# Side-chain changes in a minibinder against a Marinobacter DUF6957 protein

The target is a DUF6957 family protein from Marinobacter, and the sequence used may be one domain of it. The site spans strands bearing aromatic and acidic residues, adjoining loops, and a helical surface that mixes leucines with charged side chains.

Target sequence: MKMADTIIKDWFLVCLEYENNIVAQVLWGLVVKDNKGRWQPEDYVCTSKVIKHLADGVFLTKNSRYECSGKGRVVTLEAEAIFELRSGISPEEYLTLKGLKERGFQTD

Starting binder, 88 residues: MKLTKEEQEKLKRIIFARAIRRIKNSPEGKAILSKVSKKKGASKKDKEEAYKYFKKNVILARGLSSLNITITEKELEEMFDYLLSKLS

Modelled complex:
């Protein structure tokens, strides 16, 4: 039986966009279980590039198989968002923060 | 600052969430939090060390937001106490 390397929840498939093209996809989520000993439950993870969609909610990166628990969300973010996502900001929080920055710097 | 009170609270929640996630994901953060996760036996010295580390990460997370927002010492202490309550 093939087992997932990592199970995540509250997850996003993030489509990273540059100049109107999707240049990569990554997962962001909270760890349920990690069989490779890298993370504890409830740690966040922002994966390396997804290379294959194996099934609904099942993804492969270069080195790991991810099983995504529960309803996920697909979001498109600018490619630069990857840095914030890897720093611990969820995709939803990234969009909220971006909106707050735009309001805070409005000059009209 | 043009943000409403509601928007400011939302930003603070994001700042705290980022800081807490970074602490929990790092080896140093895990080590520091493990010293205080058993509250009945945690020393005041270990709690002070953990609080300083927590505060440092919140300040870093605030700076990365690029928005000028004030987070009071009381807010920091309350969020730290909340974090400790969830470690058990």
């Amino acid at each position: 039986m093939k087992m997932a390397d990592t199970i995540i929840k509250d997850w996003f498939l993030v489509c990273l966009e540059y100049e109107n093209n999707i240049v990569a996809q990554v997962l962001w989520g909270l760890v349920v279980k990690d069989n490779k000993g890298r993370w504890q439950p409830e740690d966040y993870v922002c994966t390396s590039k997804v290379i294959k969609h194996l099934a609904d909610g099942v993804f492969l990166t270069k080195n790991s198989r991810y099983e995504c628990s529960g309803k996920g969300r697909v979001v498109t973010l600018e490619a630069e968002a990857i840095f914030e996502l890897r720093s611990g900001i969820s995709p939803e929080e990234y969009l909220t923060l971006k909106g707050l920055k735009e309001r805070g710097f409005q000059t009209d | 600052m043009k943000l409403t009170k509601e928007e400011q609270e939302k930003l603070k929640r994001i700042i705290f969430a980022r800081a807490i996630r970074r602490i929990k994901n790092s080896p140093e953060g895990k080590a520091i939090l493990s010293k205080v996760s058993k509250k009945k036996g945690a020393s005041k010295k270990d709690k002070e060390e953990a609080y300083k580390y927590f505060k440092k990460n919140v300040i870093l997370a605030r700076g990365l937001s690029s928005l000028n927002i004030t987070i009071t010492e009381k807010e920091l202490e309350e969020m730290f106490d909340y974090l400790l309550s969830k470690l058990s």

All structures and outcomes here are computed, so every statement about binding is a prediction and not a measurement.

In the starting model, binder helix 1 runs across the site, helix 2 reaches target Asp43, and helix 4 lies by target Leu100 and Lys101. Each candidate is made from the best design so far and compared with it. All changes are in the binder, and target residues are labelled as such.

## Helix 1 and the amino-terminal loop

Candidate 1 combines Lys2→Arg, Leu3→Phe and Ile14→Leu. Lys2 and Leu3 only graze the region around target Gly104, while Ile14 rests against target Glu93 and Thr96. The combination is predicted to weaken binding greatly. No reliable bound arrangement emerges, so contacts cannot show which change is responsible.

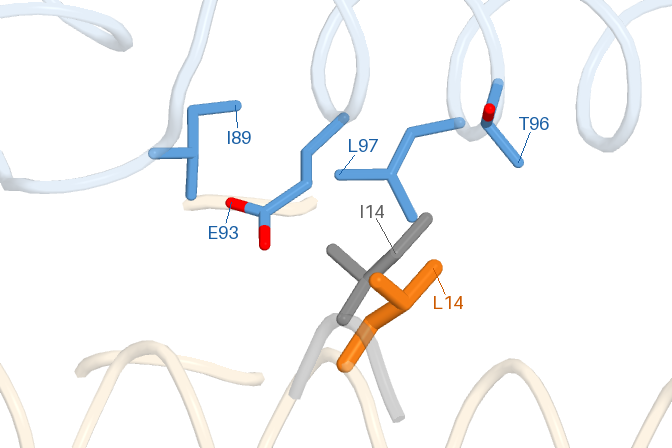
Ile14→Leu near target Glu93, Thr96 and Leu97, with the old side chain gray, the new one orange and target residues blue. In every panel, a dashed line is a polar contact in that particular model; the text follows the consensus of the predictions, so the two can differ.

Candidate 2 carries Leu3→Val, Glu7→Asp and Leu67→Ile. All three original residues touch target Leu100, Leu3 only lightly; Glu7 also forms a salt bridge with target Arg103, and Leu67 meets target Lys101 and Phe105. It scores about level with the starting design and is not kept. The shorter Asp7 loses the salt bridge, but Val3 reaches target Phe105, Ile67 shifts to target Leu97, and binder Leu11 joins the interface. This nonpolar contact may offset the loss.

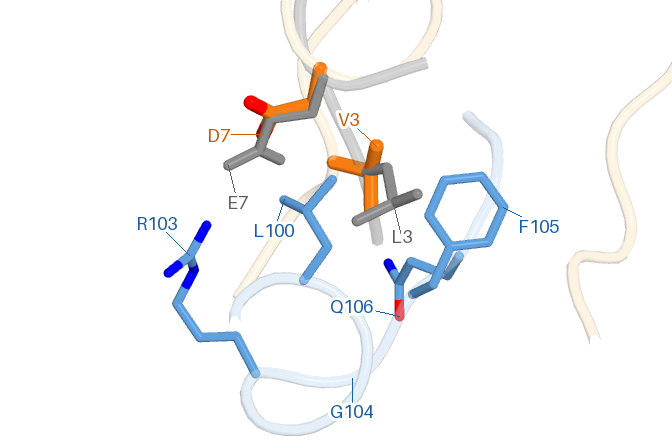
Glu7→Asp and Leu3→Val beside target Leu100, Arg103 and Phe105.

Candidate 3 makes Arg18→Lys, Arg21→His and Leu67→Arg. Arg18 pairs with target Glu84 and hydrogen-bonds to target Ser87. Arg21 lies against target Trp28 and Tyr44, bonds to the backbone of target Gly88 and pairs with target Glu93, while Leu67 covers target Leu100. The set is computed to be strongly unfavorable, and the binder's placement becomes uncertain. Histidine probably cannot span arginine's partners, though the other changes may also contribute.

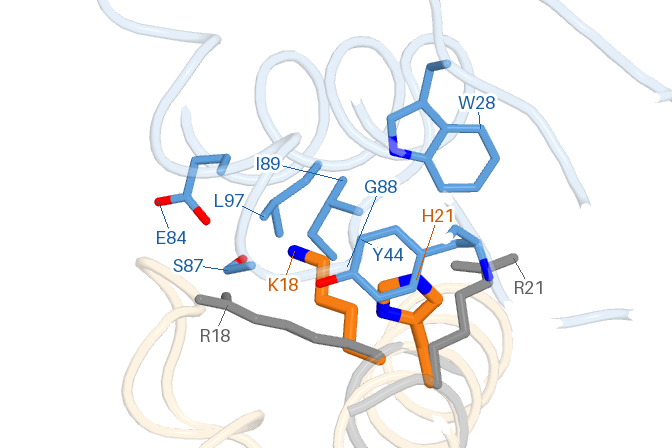
Arg21→His and Arg18→Lys, overlaid on the earlier pose, with target Trp28, Tyr44, Glu84 and Ser87.

Candidate 4 pairs Leu3→Arg, at the fringe by target Leu100, with Arg21→Glu, which reverses the charge facing target Glu93. It is expected to reduce affinity sharply. The model settles on no dependable complex, and repulsion between the carboxylates is one plausible cause.

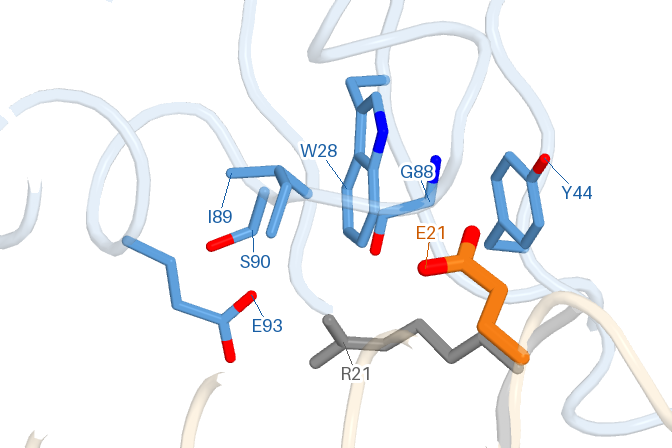
Arg21→Glu, overlaid on the earlier pose, with target Trp28, Tyr44 and Glu93.

Candidate 5 introduces Leu3→Met, Arg21→Phe and Ser65→Gln. Besides the peripheral leucine and the arginine on the target's aromatic rings, it replaces a serine whose backbone hydrogen-bonds to target Lys101. It scores far below the starting design, with no well-defined binding mode. Phenylalanine could in principle sit against aromatic neighbours, but it offers neither the charge nor the hydrogen bonding of arginine.

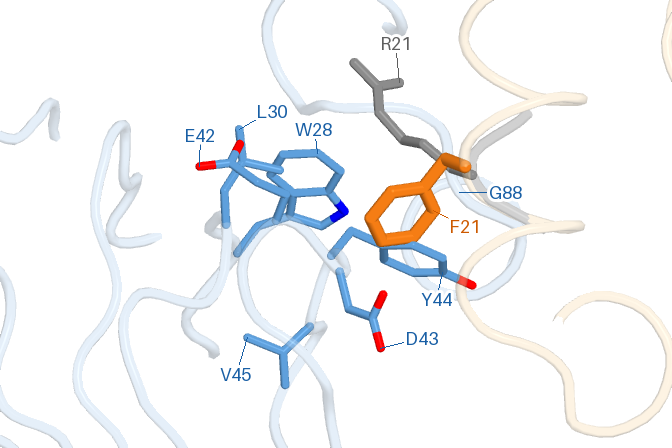
Arg21→Phe, superimposed on the earlier pose, among target Trp28, Tyr44 and Gly88.

Candidate 6 makes Leu3→Val alone, where leucine brushes target Leu100 and Gly104. The change is computed to be unfavorable. Val3 makes no lasting contact, and binder Leu67 loses target Leu100, so the longer side chain may help seat this end of the interface. Valine's contact in candidate 2 apparently depends on the accompanying changes.

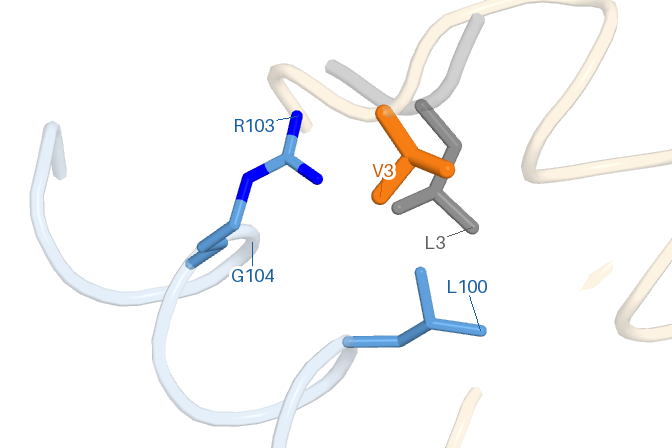
Leu3→Val near target Leu100, Arg103 and Gly104.

Candidate 7 uses Leu3→Ala and Glu7→Ser, shortening both residues beside target Leu100, including the partner of target Arg103. Binding is predicted to weaken greatly. The binder cannot be placed reliably, perhaps because nonpolar surface and a charge pair disappear together.

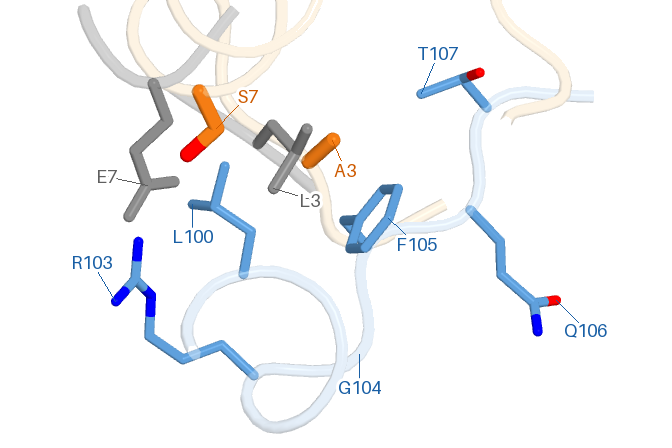
Glu7→Ser and Leu3→Ala with target Leu100, Arg103 and Phe105.

Candidate 8 joins Leu3→Tyr, near target Gly104, to Arg21→Met, against target Trp28 and Tyr44. The pair is expected to reduce affinity substantially, and no trustworthy complex results. Methionine is long and flexible but uncharged, which suggests that reach alone is insufficient at position 21, although the tyrosine's effect cannot be separated.

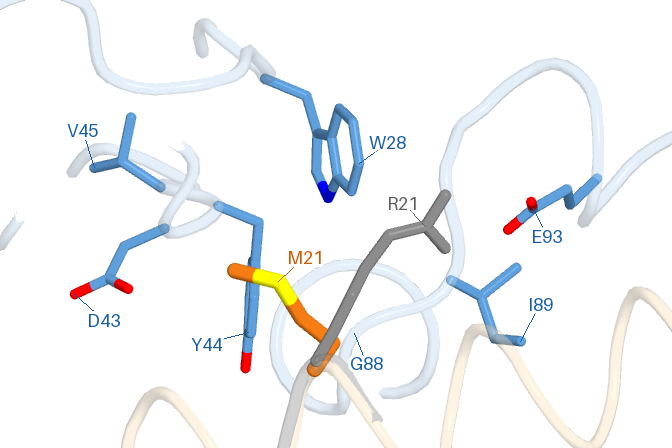
Arg21→Met, overlaid on the earlier pose, with target Trp28, Tyr44, Gly88 and Glu93.

## Helix 4 and the target's helical surface

Candidate 9 carries Met1→Asn and Leu67→Phe. Met1 has no stable partner, whereas Leu67 contacts target Leu100, Lys101 and Phe105. The candidate scores above the starting design, and both changes are carried forward. Phe67 lies on target Leu100 and Lys101, Asn1 skims the target's terminal loop, and binder Ile14 gains target Leu97, although binder Ser65 loses its backbone hydrogen bond. The broader ring may cover this surface better, but neither change is tested alone.

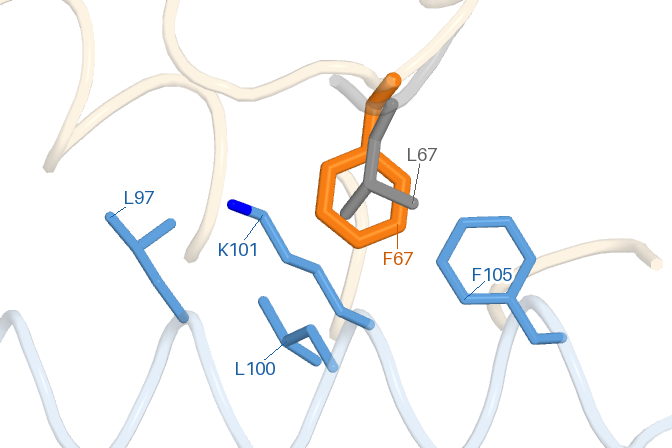
Leu67→Phe with target Leu97, Leu100, Lys101 and Phe105.

Candidate 10 makes Lys24→Arg, Arg62→Lys and Gly63→Tyr. Lys24 lightly touches target Asp43, and the other two have no persistent target contact. The set is predicted to strengthen binding and becomes the best design so far.

Tyr63 hydrogen-bonds to target Glu84 and lays its ring against that residue and target Ile89 and Leu97. Lys62 forms a salt bridge with target Glu84 as binder Arg18 gives up its own, binder Leu3 settles onto target Leu100, and Arg24 stays peripheral. Tyrosine plausibly suits a nonpolar patch bordered by a carboxylate, though the gain belongs to the three changes together.

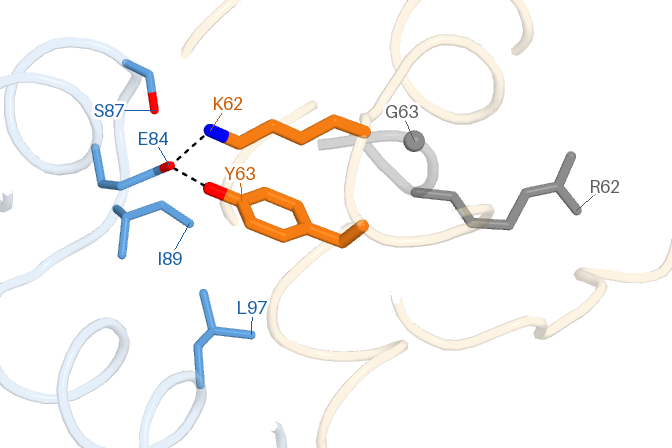
Gly63→Tyr and Arg62→Lys with target Glu84, Ile89 and Leu97.

## Polar positions in helices 1 to 3

Candidate 11 combines Arg21→Asn, Asn25→Lys and Lys62→Asn. Arg21 and Lys62 pair with target Glu93 and Glu84, respectively, and Asn25 hydrogen-bonds to the backbone of target Tyr44. The combination is computed to be highly unfavorable. It yields no credible bound structure, possibly because polar anchors are removed across the site at once.

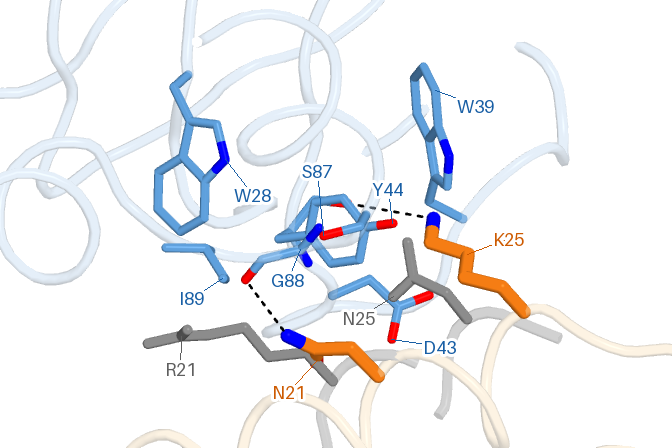
Arg21→Asn and Asn25→Lys near target Trp28, Asp43 and Tyr44.

Candidate 12 introduces Arg18→Tyr, Arg22→Lys and Lys30→Glu. Both arginines hydrogen-bond to target Ser87, Arg22 to its backbone, and Lys30 touches target Gln40 and pairs with target Asp43. It scores far below the best design so far. Tyr18 rests on target Gly88 and Ile89, but the bonds to target Ser87 and Asp43 vanish, as do the polar links from binder Lys62 and Tyr63 to target Glu84. Removing positive charge probably suits this acidic region poorly.

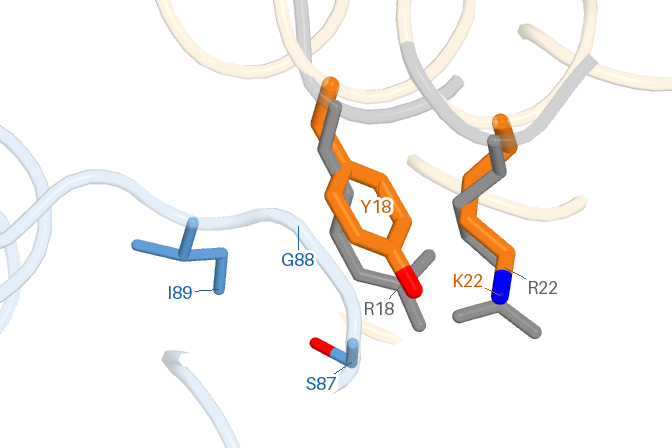
Arg18→Tyr and Arg22→Lys beside target Ser87, Gly88 and Ile89.

Candidate 13 makes Glu49→Lys at a helix 3 position that does not engage the target. Predicted binding is essentially unchanged, and the change is dropped. Lys49 also finds no partner, suggesting that positive charge adds little away from the site.

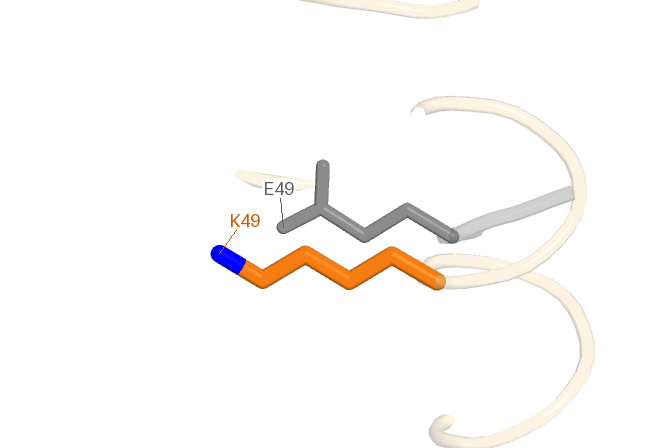
Glu49→Lys, with no target residue close enough to draw.

Candidate 14 tests Ala17→Arg, where alanine just reaches target Glu93. The change is computed to be neutral and is not retained. Arg17 does form a salt bridge with that glutamate, but binder Arg21 already pairs with it, so another partner may add little.

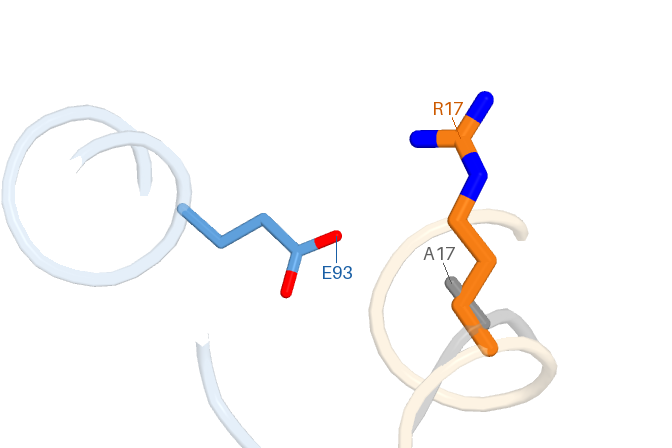
Ala17→Arg next to target Glu93.

## Around the target's leucines and the adjoining loop

Candidate 15 makes Leu3→Phe at a residue now resting on target Leu100. It scores on a par with the best design so far, so leucine stays. Phe3 contacts target Leu100 and Gly104, and binder Phe67 gains target Leu97. This edge appears to accommodate a ring without rewarding it.

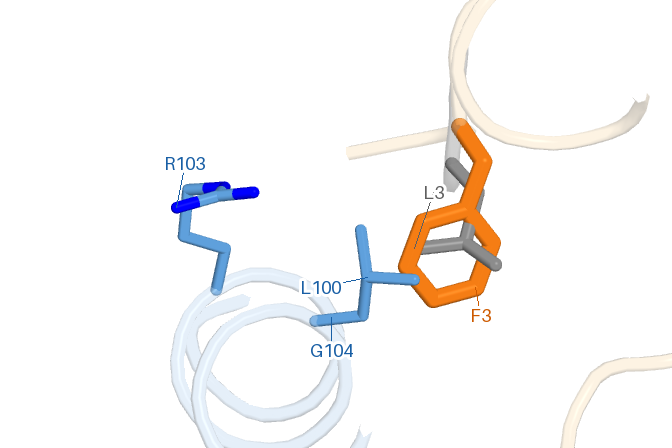
Leu3→Phe with target Leu100, Arg103 and Gly104.

Candidate 16 carries Ile14→Leu, Tyr63→Phe and Phe67→Leu. Ile14 contacts target Glu93, Thr96 and Leu97, Tyr63 bonds to target Glu84, and Phe67 covers target Leu100 and Lys101. The set is expected to reduce affinity greatly.

Leu14 keeps the same neighbours, but positions 63 and 67 both disengage. Binder Arg18 takes target Glu84 back from binder Lys62, and the backbone bond of binder Ser65 returns. The tyrosine hydroxyl and the ring at 67 may together hold helix 4 in place. A cost from Leu14, also present in candidate 1, cannot be excluded.

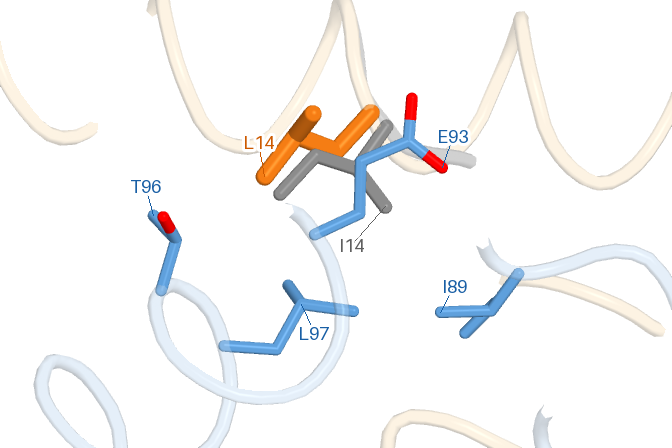
Ile14→Leu among target Ile89, Glu93, Thr96 and Leu97.

Candidate 17 combines Ile14→Ala, Arg21→Leu and Arg22→Gln, replacing residues that meet the target's helix at Thr96, its aromatic pair and its Ser87 backbone, respectively. It is predicted to weaken binding severely, leaving the binder without a dependable position. Lost packing and lost polar bonds along helix 1 are both likely contributors.

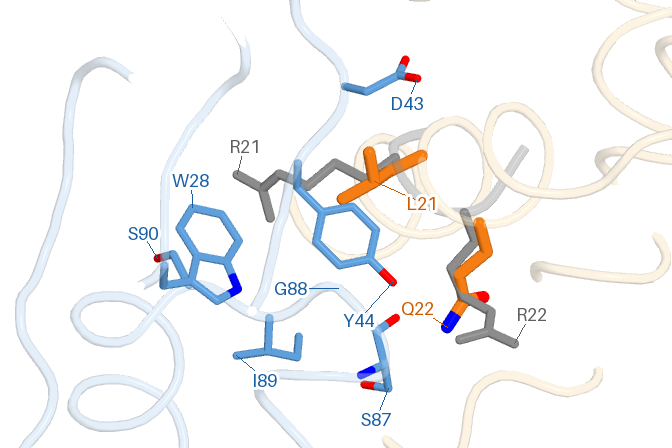
Arg21→Leu and Arg22→Gln, overlaid on the earlier pose, with target Trp28, Tyr44 and Ser87.

## The periphery in helices 4 and 5

Candidate 18 makes Ser66→Ile, where serine has only a glancing contact with target Phe105. The change is expected to enhance affinity and is carried forward. Ile66 itself has no consistent target contact, while binder Lys2 comes to rest on target Gly104. The contacts do not readily explain the gain, which may be indirect.

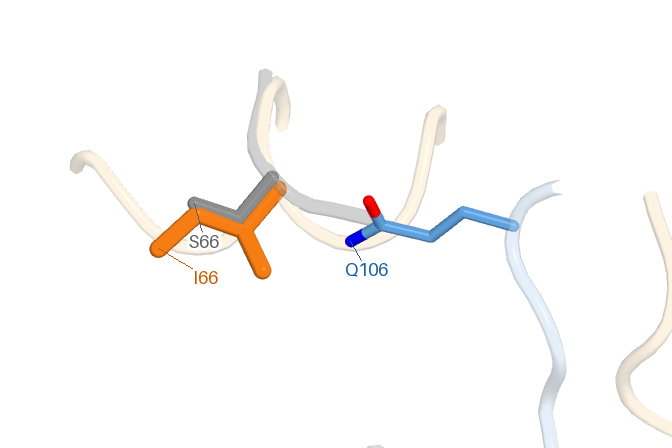
Ser66→Ile near target Gln106.

Candidate 19 makes Asp81→Gln at a helix 5 position with no lasting target partner. It scores about the same as the best design so far and is not adopted. Gln81 likewise stays out of the interface, which probably accounts for the lack of effect.

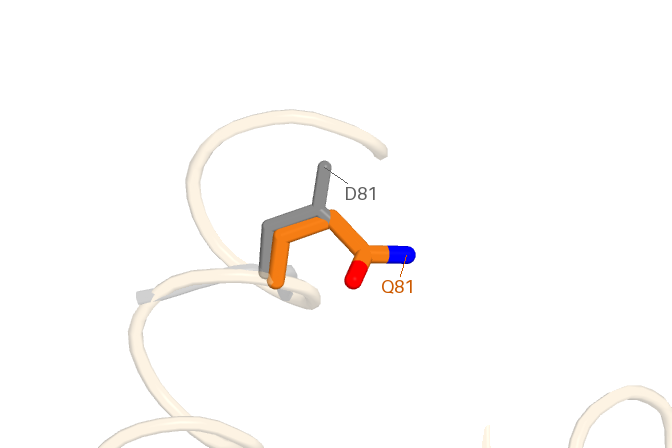
Asp81→Gln, with no target residue near enough to appear.

## The interface as a whole

The best design overall is candidate 18, which scores far above the starting design and has a confidently predicted interface. It carries Met1→Asn, Lys24→Arg, Arg62→Lys, Gly63→Tyr, Ser66→Ile and Leu67→Phe.

Final sequence: NKLTKEEQEKLKRIIFARAIRRIRNSPEGKAILSKVSKKKGASKKDKEEAYKYFKKNVILAKYLSIFNITITEKELEEMFDYLLSKLS

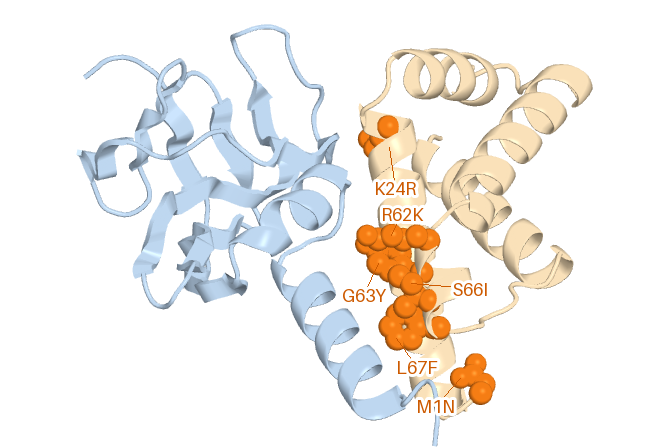
The final complex, with the target pale blue, the binder pale orange and side chains that differ from the start as orange spheres.

The predictions favor a helix 1 that offers long, positive, hydrogen-bonding side chains. Arg21 links target Trp28, Tyr44, Gly88 and Glu93, and every candidate replacing it scores far lower, though always alongside other changes. Arg18 and Arg22 hold target Ser87, Asn25 bonds to the backbone of target Tyr44, and Ile14 supplies nonpolar packing on the target's helix. Toward the edges, binder Lys30, Glu7 and Lys2 complement target Asp43, Arg103 and Asp108, respectively.

On helix 4, the predictions favor tyrosine at 63 over target Ile89 and Leu97, with its hydroxyl and binder Lys62 both engaging target Glu84. They also favor phenylalanine at 67 against target Leu100 and Lys101, and isoleucine at 66 for less evident reasons.

They disfavor stripping positive charge from the binding face, replacing Tyr63 and Phe67 together, and shortening Leu3 without compensating contacts. Charge changes away from the site, or an extra partner for the already paired target Glu93, bring no predicted gain in affinity.